Target, a glycosyltransferase sequence from Enterococcus: MNILKSNTVTILLSTYNGEKYLVEQIESLIAQKDVEVNILVRDDGSTDATKKILSKYEKFGLIKWYTGKKLGPA

Starting design, an 81-residue minibinder: MYIFKFVRIEIGEDGDFYIRVYYKSDDKGYINAIEIKAESPSLLIKFMETIYKLGKKQNPFRKSYFRKSFKFAKDELKRYQ

Co-folded model of the target and the binder:
């Protein structure tokens, strides 16, 4: 039963070629106790396994994600 | 060239609390930004340790500055509890 109150946190995460860190990042964020976490990830045009990792988490209903324009140092 | 960005706290017009952490590590593939929105500062404070630990891994050269920025942000949030 979903009780949506002040215990909900919305997280906007921007990532680029994050395959080395992304799993730990997502797992750490969703492991918070007594908090409902909504995560939206913007991929900034990754060329590594980032999108594959994001797709797996989306398939399990843990995050939502999309590809956006690259916002790096340019 | 490695550039560490700042931690910022904002209170939106909706009354919600936002923390934004911006960083970049010579553009080799890291989180560029994380923004957390919550209805209370206590919820943001719960996430600050996690965000701090994640950021330390990605910003090894500016640990003291990074730590001070997070302490400042946490102290600001506590004023609203």
């Amino acid at each position: 039963m979903n009780i949506l109150k002040s215990n909900t946190v919305t997280i906007l995460l921007s990532t680029y070629n994050g395959e080395k860190y992304l799993v730990e990042q997502i797992e750490s964020l969703i492991a918070q106790k007594d908090v409902e976490v909504n995560i939206l990830v913007r991929d900034d045009g990754s060329t590594d396994a980032t999108k594959k990792i994001l797709s797996k988490y989306e398939k399990f209903g843990l995050i939502k994600w999309y590809t956006g324009k690259k916002l790096g140092p340019a | 060239m490695y550039i560490f960005k700042f931690v910022r706290i904002e209170i939106g017009e909706d009354g919600d609390f936002y923390i934004r952490v911006y960083y970049k590590s010579d553009d080799k593939g890291y989180i560029n930004a994380i923004e957390i929105k919550a209805e209370s500062p206590s919820l943001l404070i719960k996430f600050m340790e996690t965000i701090y630990k994640l950021g330390k891994k990605q910003n090894p050269f500016r640990k003291s500055y990074f730590r001070k920025s997070f302490k400042f942000a946490k102290d600001e949030l506590k004023r609203y509890q």

The site comprised a target strand (T10 to S14), the loop following it, and a neighbouring surface including E24, Q25, L29 and V35. The binder's third strand paired with the target strand, while its first helix lay across the adjoining surface. All structures were computed rather than measured, so every effect on binding is a prediction. Substitutions refer to the binder, and each variant was compared with the template, the best design up to that point.

## E39H

E39H gave a predicted gain in binding over the starting design and became the template. In a binder loop, E39 had rested against target S6, whereas histidine made no lasting contact. The contacts did not explain the gain.

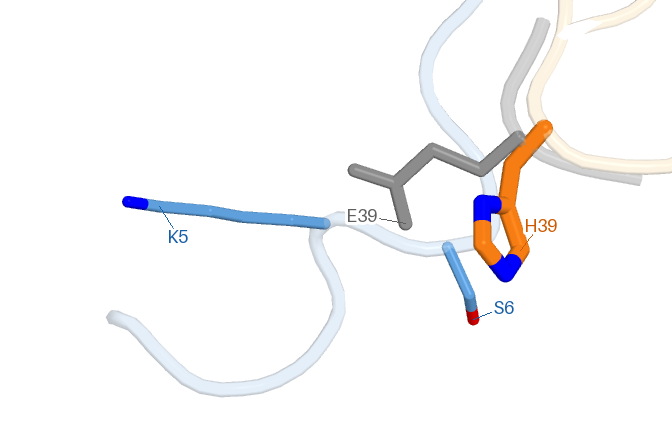
E39H near target K5 and S6, with the old side chain gray, the new one orange and target residues blue. Throughout, dashed lines are the polar contacts of just the one model drawn; a bond that most other predictions lack is treated as absent in the text.

## Y23N+K37L

According to the model, Y23N+K37L sharply lowered affinity, and it was discarded. Binder Y23, on the second strand, had grazed target Q25, while K37 had paired with and leaned on target T10. The variant could not be placed reliably, and neither substitution could be singled out.

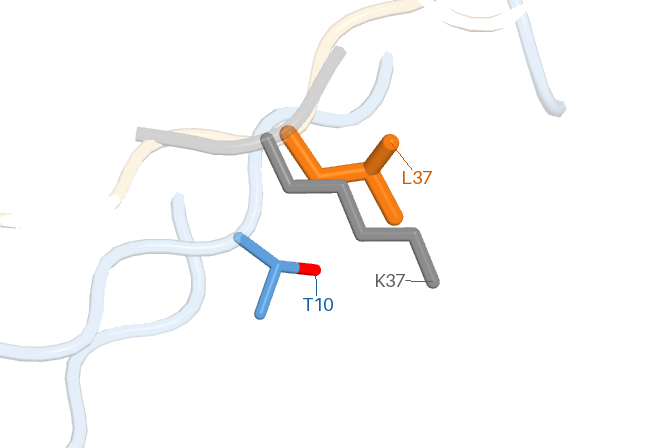
K37L beside target T10.

## A33I+Q58F

With A33I+Q58F, modelled binding improved, and both substitutions were kept. Binder A33 had made a backbone hydrogen bond with target S14; isoleucine instead lay against target I11 and L13. In the helix, position 58 moved from target Y21 to Q25. Added nonpolar burial plausibly helped, although neighbouring contacts also rearranged and the credit could not be divided.

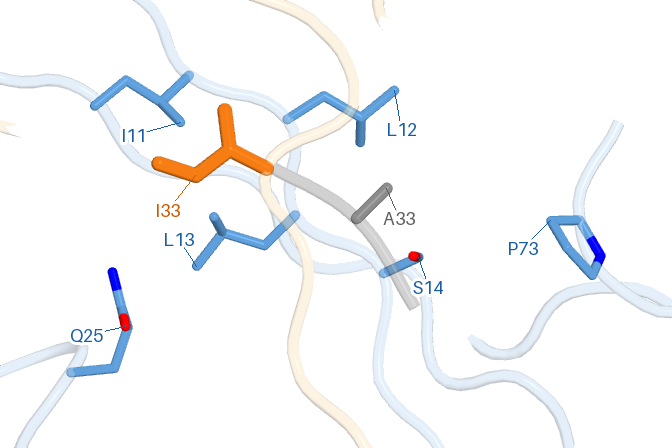
A33I among target I11, L12, L13, S14, Q25 and P73.

## M1D

The predicted outcome of M1D was a large loss of affinity, so methionine stayed. Neither residue at the binder's N-terminus held a target contact, and the mixed gains and losses elsewhere offered no clear explanation.

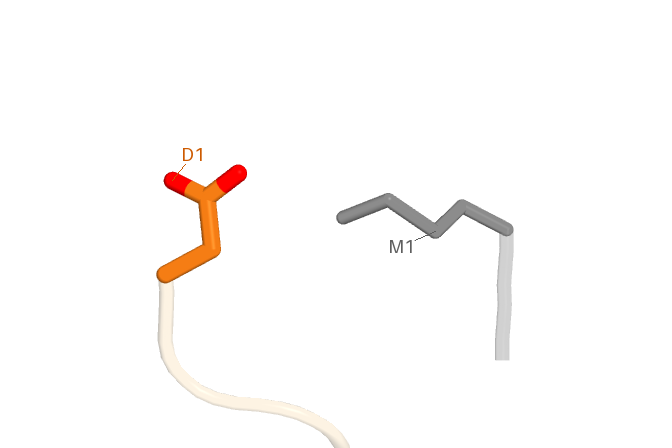
M1D, with the old binder laid onto the new pose and no target residue close enough to draw.

## D27E+Y30P

For D27E+Y30P, the model expected binding to rise greatly, and this variant became the template. Binder D27 had brushed target Y16, which E27 did not. Y30 had contacted target S14, T15, Y16 and D44, whereas proline touched only Y16.

The pose shifted. Binder I31 lost contacts, but Y2 met target Y21, Y23 hydrogen-bonded to target Q25, and S25 bonded to the backbone of target Y16. Proline may have stiffened the loop in a favorable shape, though it was not tested alone.

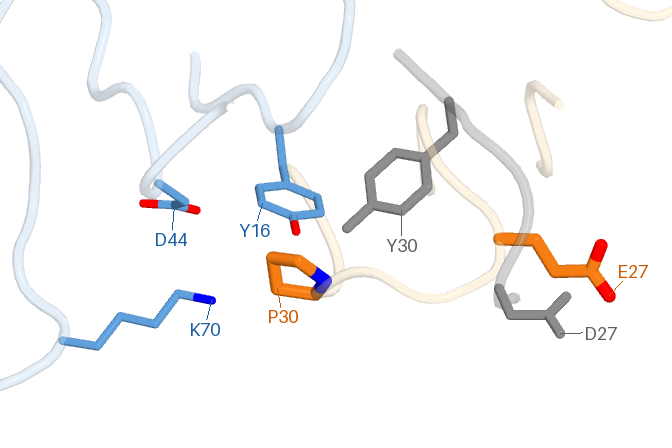
Y30P and D27E near target Y16, D44 and K70, with the old binder laid onto the new pose.

## E35T+K37I

Association was predicted to be strongly disfavored for E35T+K37I, which was rejected. Both binder strand positions kept their backbone bonds and side-chain contacts, with target L12 and T10 respectively, and I37 also reached L12. These contacts did not account for the loss.

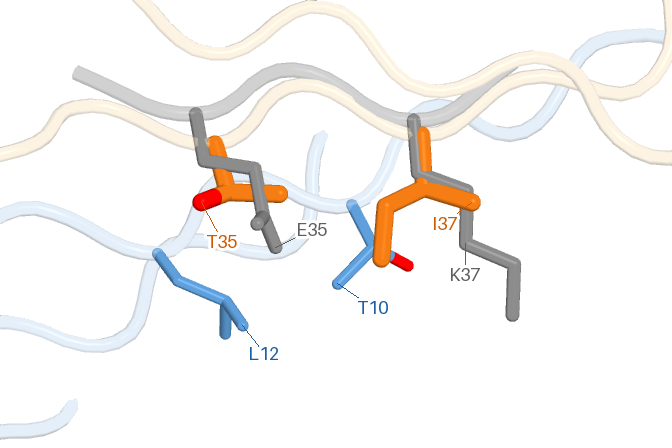
K37I and E35T opposite target T10 and L12.

## L43N+F47N

L43N+F47N produced a large loss in predicted binding and was dropped. Binder L43 had covered target N7, V9 and V35, while F47 sat among target V9, I11, L29, Q32, V35 and V37. No dependable pose emerged, probably because small polar amides were ill suited to this largely hydrophobic patch.

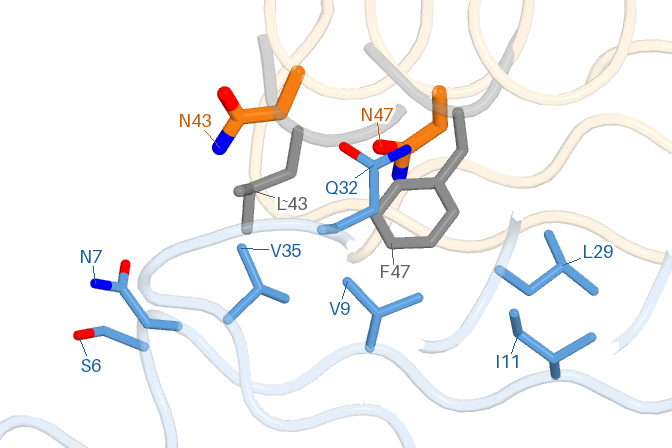
F47N and L43N near target V9, I11, L29 and V35, with the variant laid onto the earlier pose.

## I33P+E35D

In the model, I33P+E35D left affinity about unchanged, and the template was retained. Binder I33 by then bonded to target S14 through its backbone. Proline, which lacks an amide hydrogen but can still accept a bond, kept a backbone link and also touched S14. D35 preserved the pairing and contact with target L12.

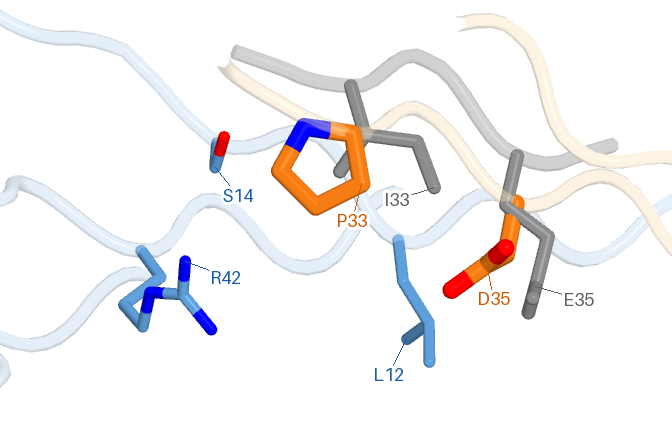
I33P and E35D near target L12, S14 and R42.

## E35T

With E35T alone, computed binding deteriorated, so glutamate stayed. Threonine made the same contacts with target L12, leaving the cause uncertain. Since aspartate had been tolerated alongside I33P, the negative charge may have mattered. The steeper decline of E35T+K37I suggested a further cost from K37I.

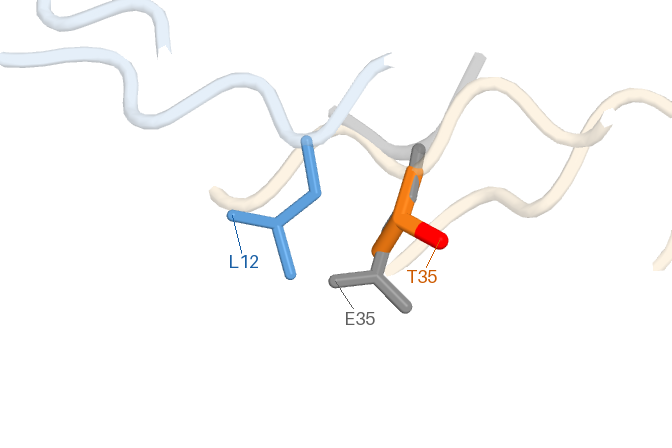
E35T beside target L12.

## R8E

The prediction for R8E was a loss of affinity, and it was not adopted. Neither residue at this position on the binder's first strand contacted the target steadily. Charge reversal might have affected the fold or longer-range electrostatics, but the contacts gave no answer.

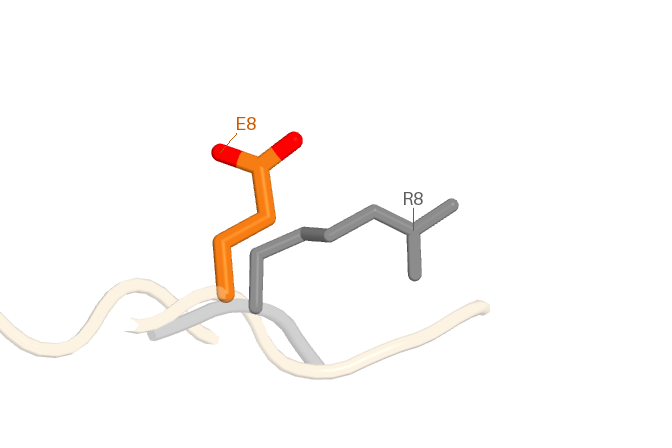
R8E, with no target residue close enough to draw.

## F47K+L54E

For F47K+L54E, binding was expected to fall steeply, and the template stood. Binder F47 had occupied the patch around target V9, I11 and L29, and L54 had lain against target E24, Q25 and S28. The model found no convincing arrangement. Lysine would have buried a charge, and glutamate might have repelled target E24.

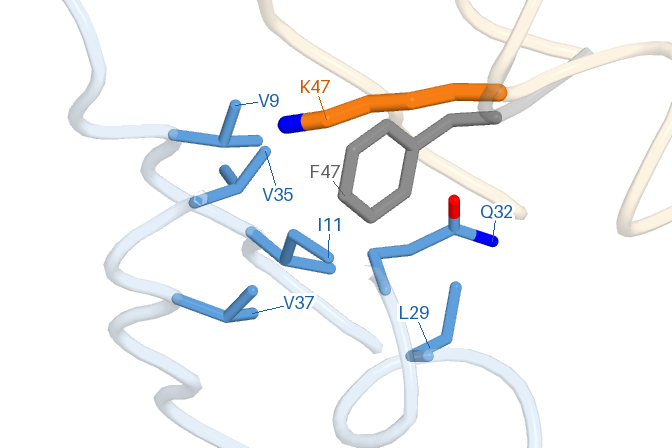
F47K among target V9, I11, L29, Q32, V35 and V37, with the variant laid onto the earlier pose.

## K46R+F58M

The binder carrying K46R+F58M was disfavored in predicted association and was set aside. Binder K46 had only skimmed target Q32, whereas arginine hydrogen-bonded to it and to the backbone of target K33. M58 retained the contacts of F58 with target Y21 and E24, but binder S25 lost contact with Y21. The new bonds may not have offset the loss of an aromatic ring.

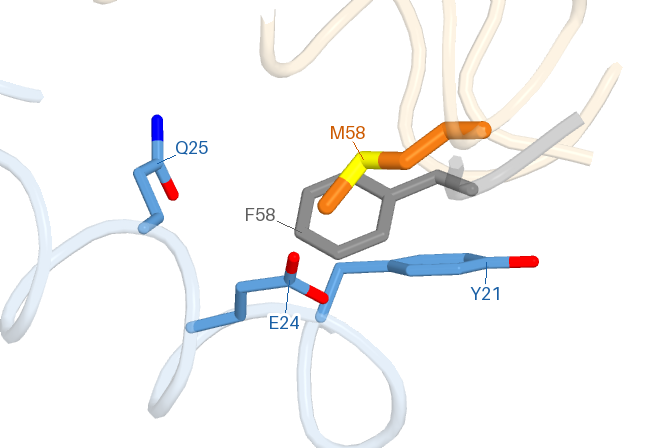
F58M beside target Y21, E24 and Q25.

## M1I+S25F

M1I+S25F resulted in a loss of modelled binding and was not kept. Binder M1 had scarcely reached target Y21, to which I1 formed a backbone hydrogen bond. F25 lay against target G18 and Y21 but lacked serine's bond to the Y16 backbone, and binder N32 withdrew from target S14 and T15. A small hydrogen-bonding residue may have suited this loop better.

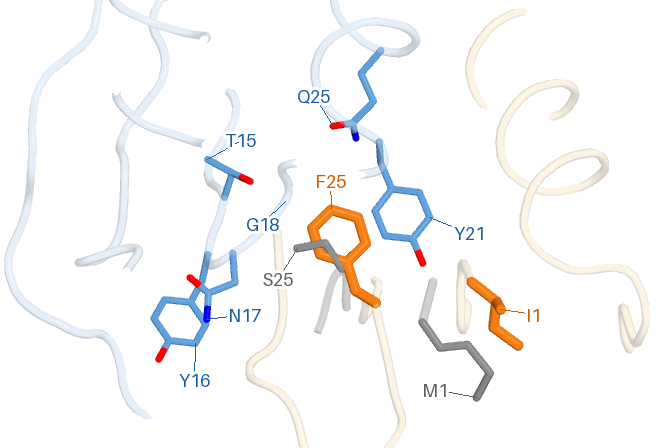
S25F and M1I near target Y16, G18 and Y21.

## L54N+F58W

By the model's estimate, L54N+F58W greatly weakened affinity, and it was rejected. Binder N54 gave up leucine's contacts with target E24, Q25 and S28 and merely grazed Q32. W58 left target Y21 to cover those vacated residues. Binder S25 and N32 also lost contacts, suggesting that the disturbance spread beyond the helix.

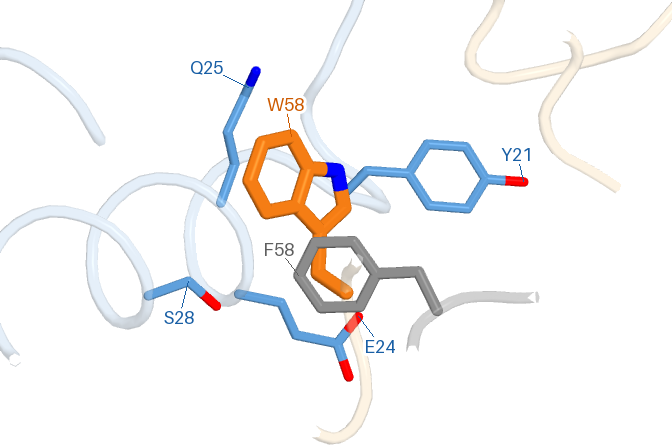
F58W near target Y21, E24, Q25 and S28, with the old binder laid onto the new pose.

## E35T+F58W

With E35T+F58W, predicted binding declined, leaving the template in place. Binder T35 again kept its contacts with target L12. W58 retained target Y21 and E24, added Q25 and hydrogen-bonded to E24. Because E35T alone had also been unfavorable, tryptophan showed no clear benefit or harm, which pointed tentatively to L54N in the preceding variant.

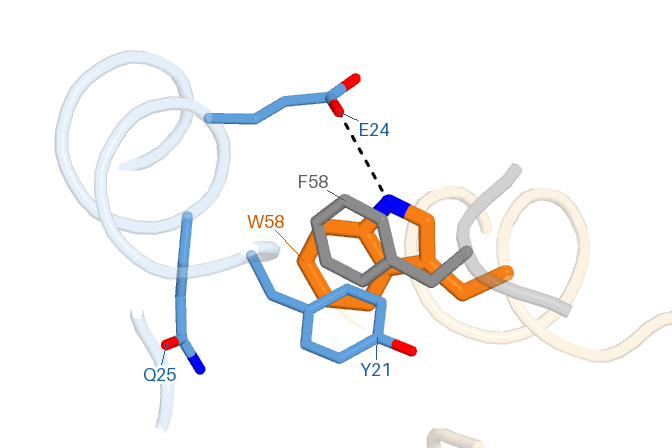
F58W beside target Y21, E24 and Q25.

## Y23A+P30A

The computed outcome of Y23A+P30A was a large drop in affinity, and it was discarded. The alanines lost both the hydrogen bond from binder Y23 to target Q25 and the contact of P30 with target Y16. Binder S25, N32 and I33 also lost interactions, consistent with a loosening of this end of the interface.

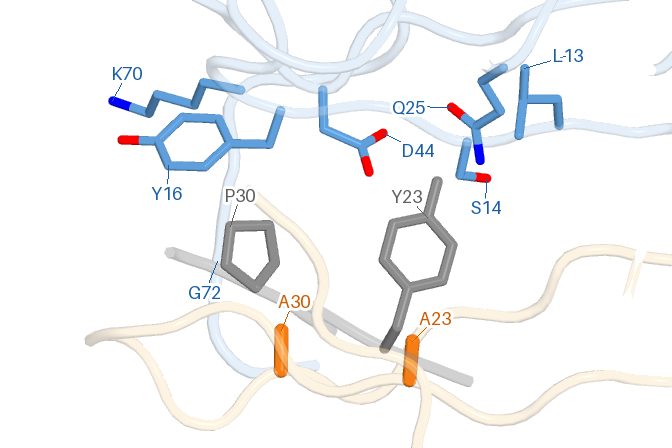
P30A and Y23A near target L13, S14, Y16, Q25 and D44.

## The final design and the target's preferences

The best design carried D27E+Y30P+A33I+E39H+Q58F. It had a confidently modelled interface and was predicted to bind far better than the starting design.

Final sequence: MYIFKFVRIEIGEDGDFYIRVYYKSDEKGPINIIEIKAHSPSLLIKFMETIYKLGKKFNPFRKSYFRKSFKFAKDELKRYQ

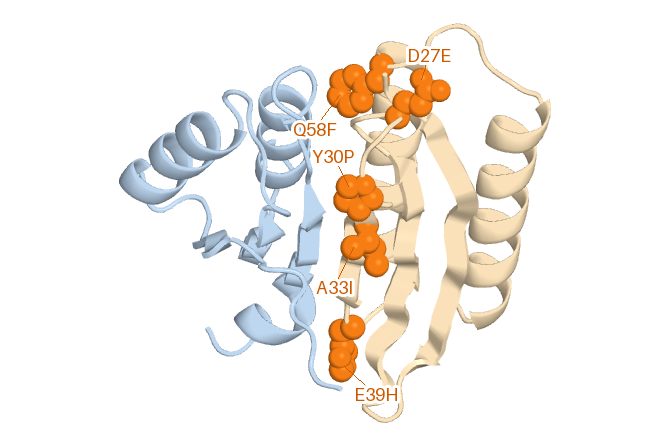
The final complex, with the target pale blue, the binder pale orange and side chains differing from the start as orange spheres.

The predictions favored a binder strand pairing through positions 33, 35 and 37 with target S14, L12 and T10, with an acidic residue at 35 and lysine at 37. On the helix, they favored hydrophobic L43 and F47 over the target's V9, I11, L29 and V35 patch, L54 against E24, Q25 and S28, and an aromatic residue at 58 beside Y21. Around target Y16 and Q25, the preferred binder residues were hydrogen-bonding Y23 and S25 together with P30. Most of these preferences were inferred from paired substitutions.

The predictions argued against polar or charged replacements for the helix's hydrophobic anchors, threonine at 35, bulk at 25 and trimming positions 23 and 30 to alanine. Acidic residues at 1 and 8 were also disfavored, although neither touched the target steadily.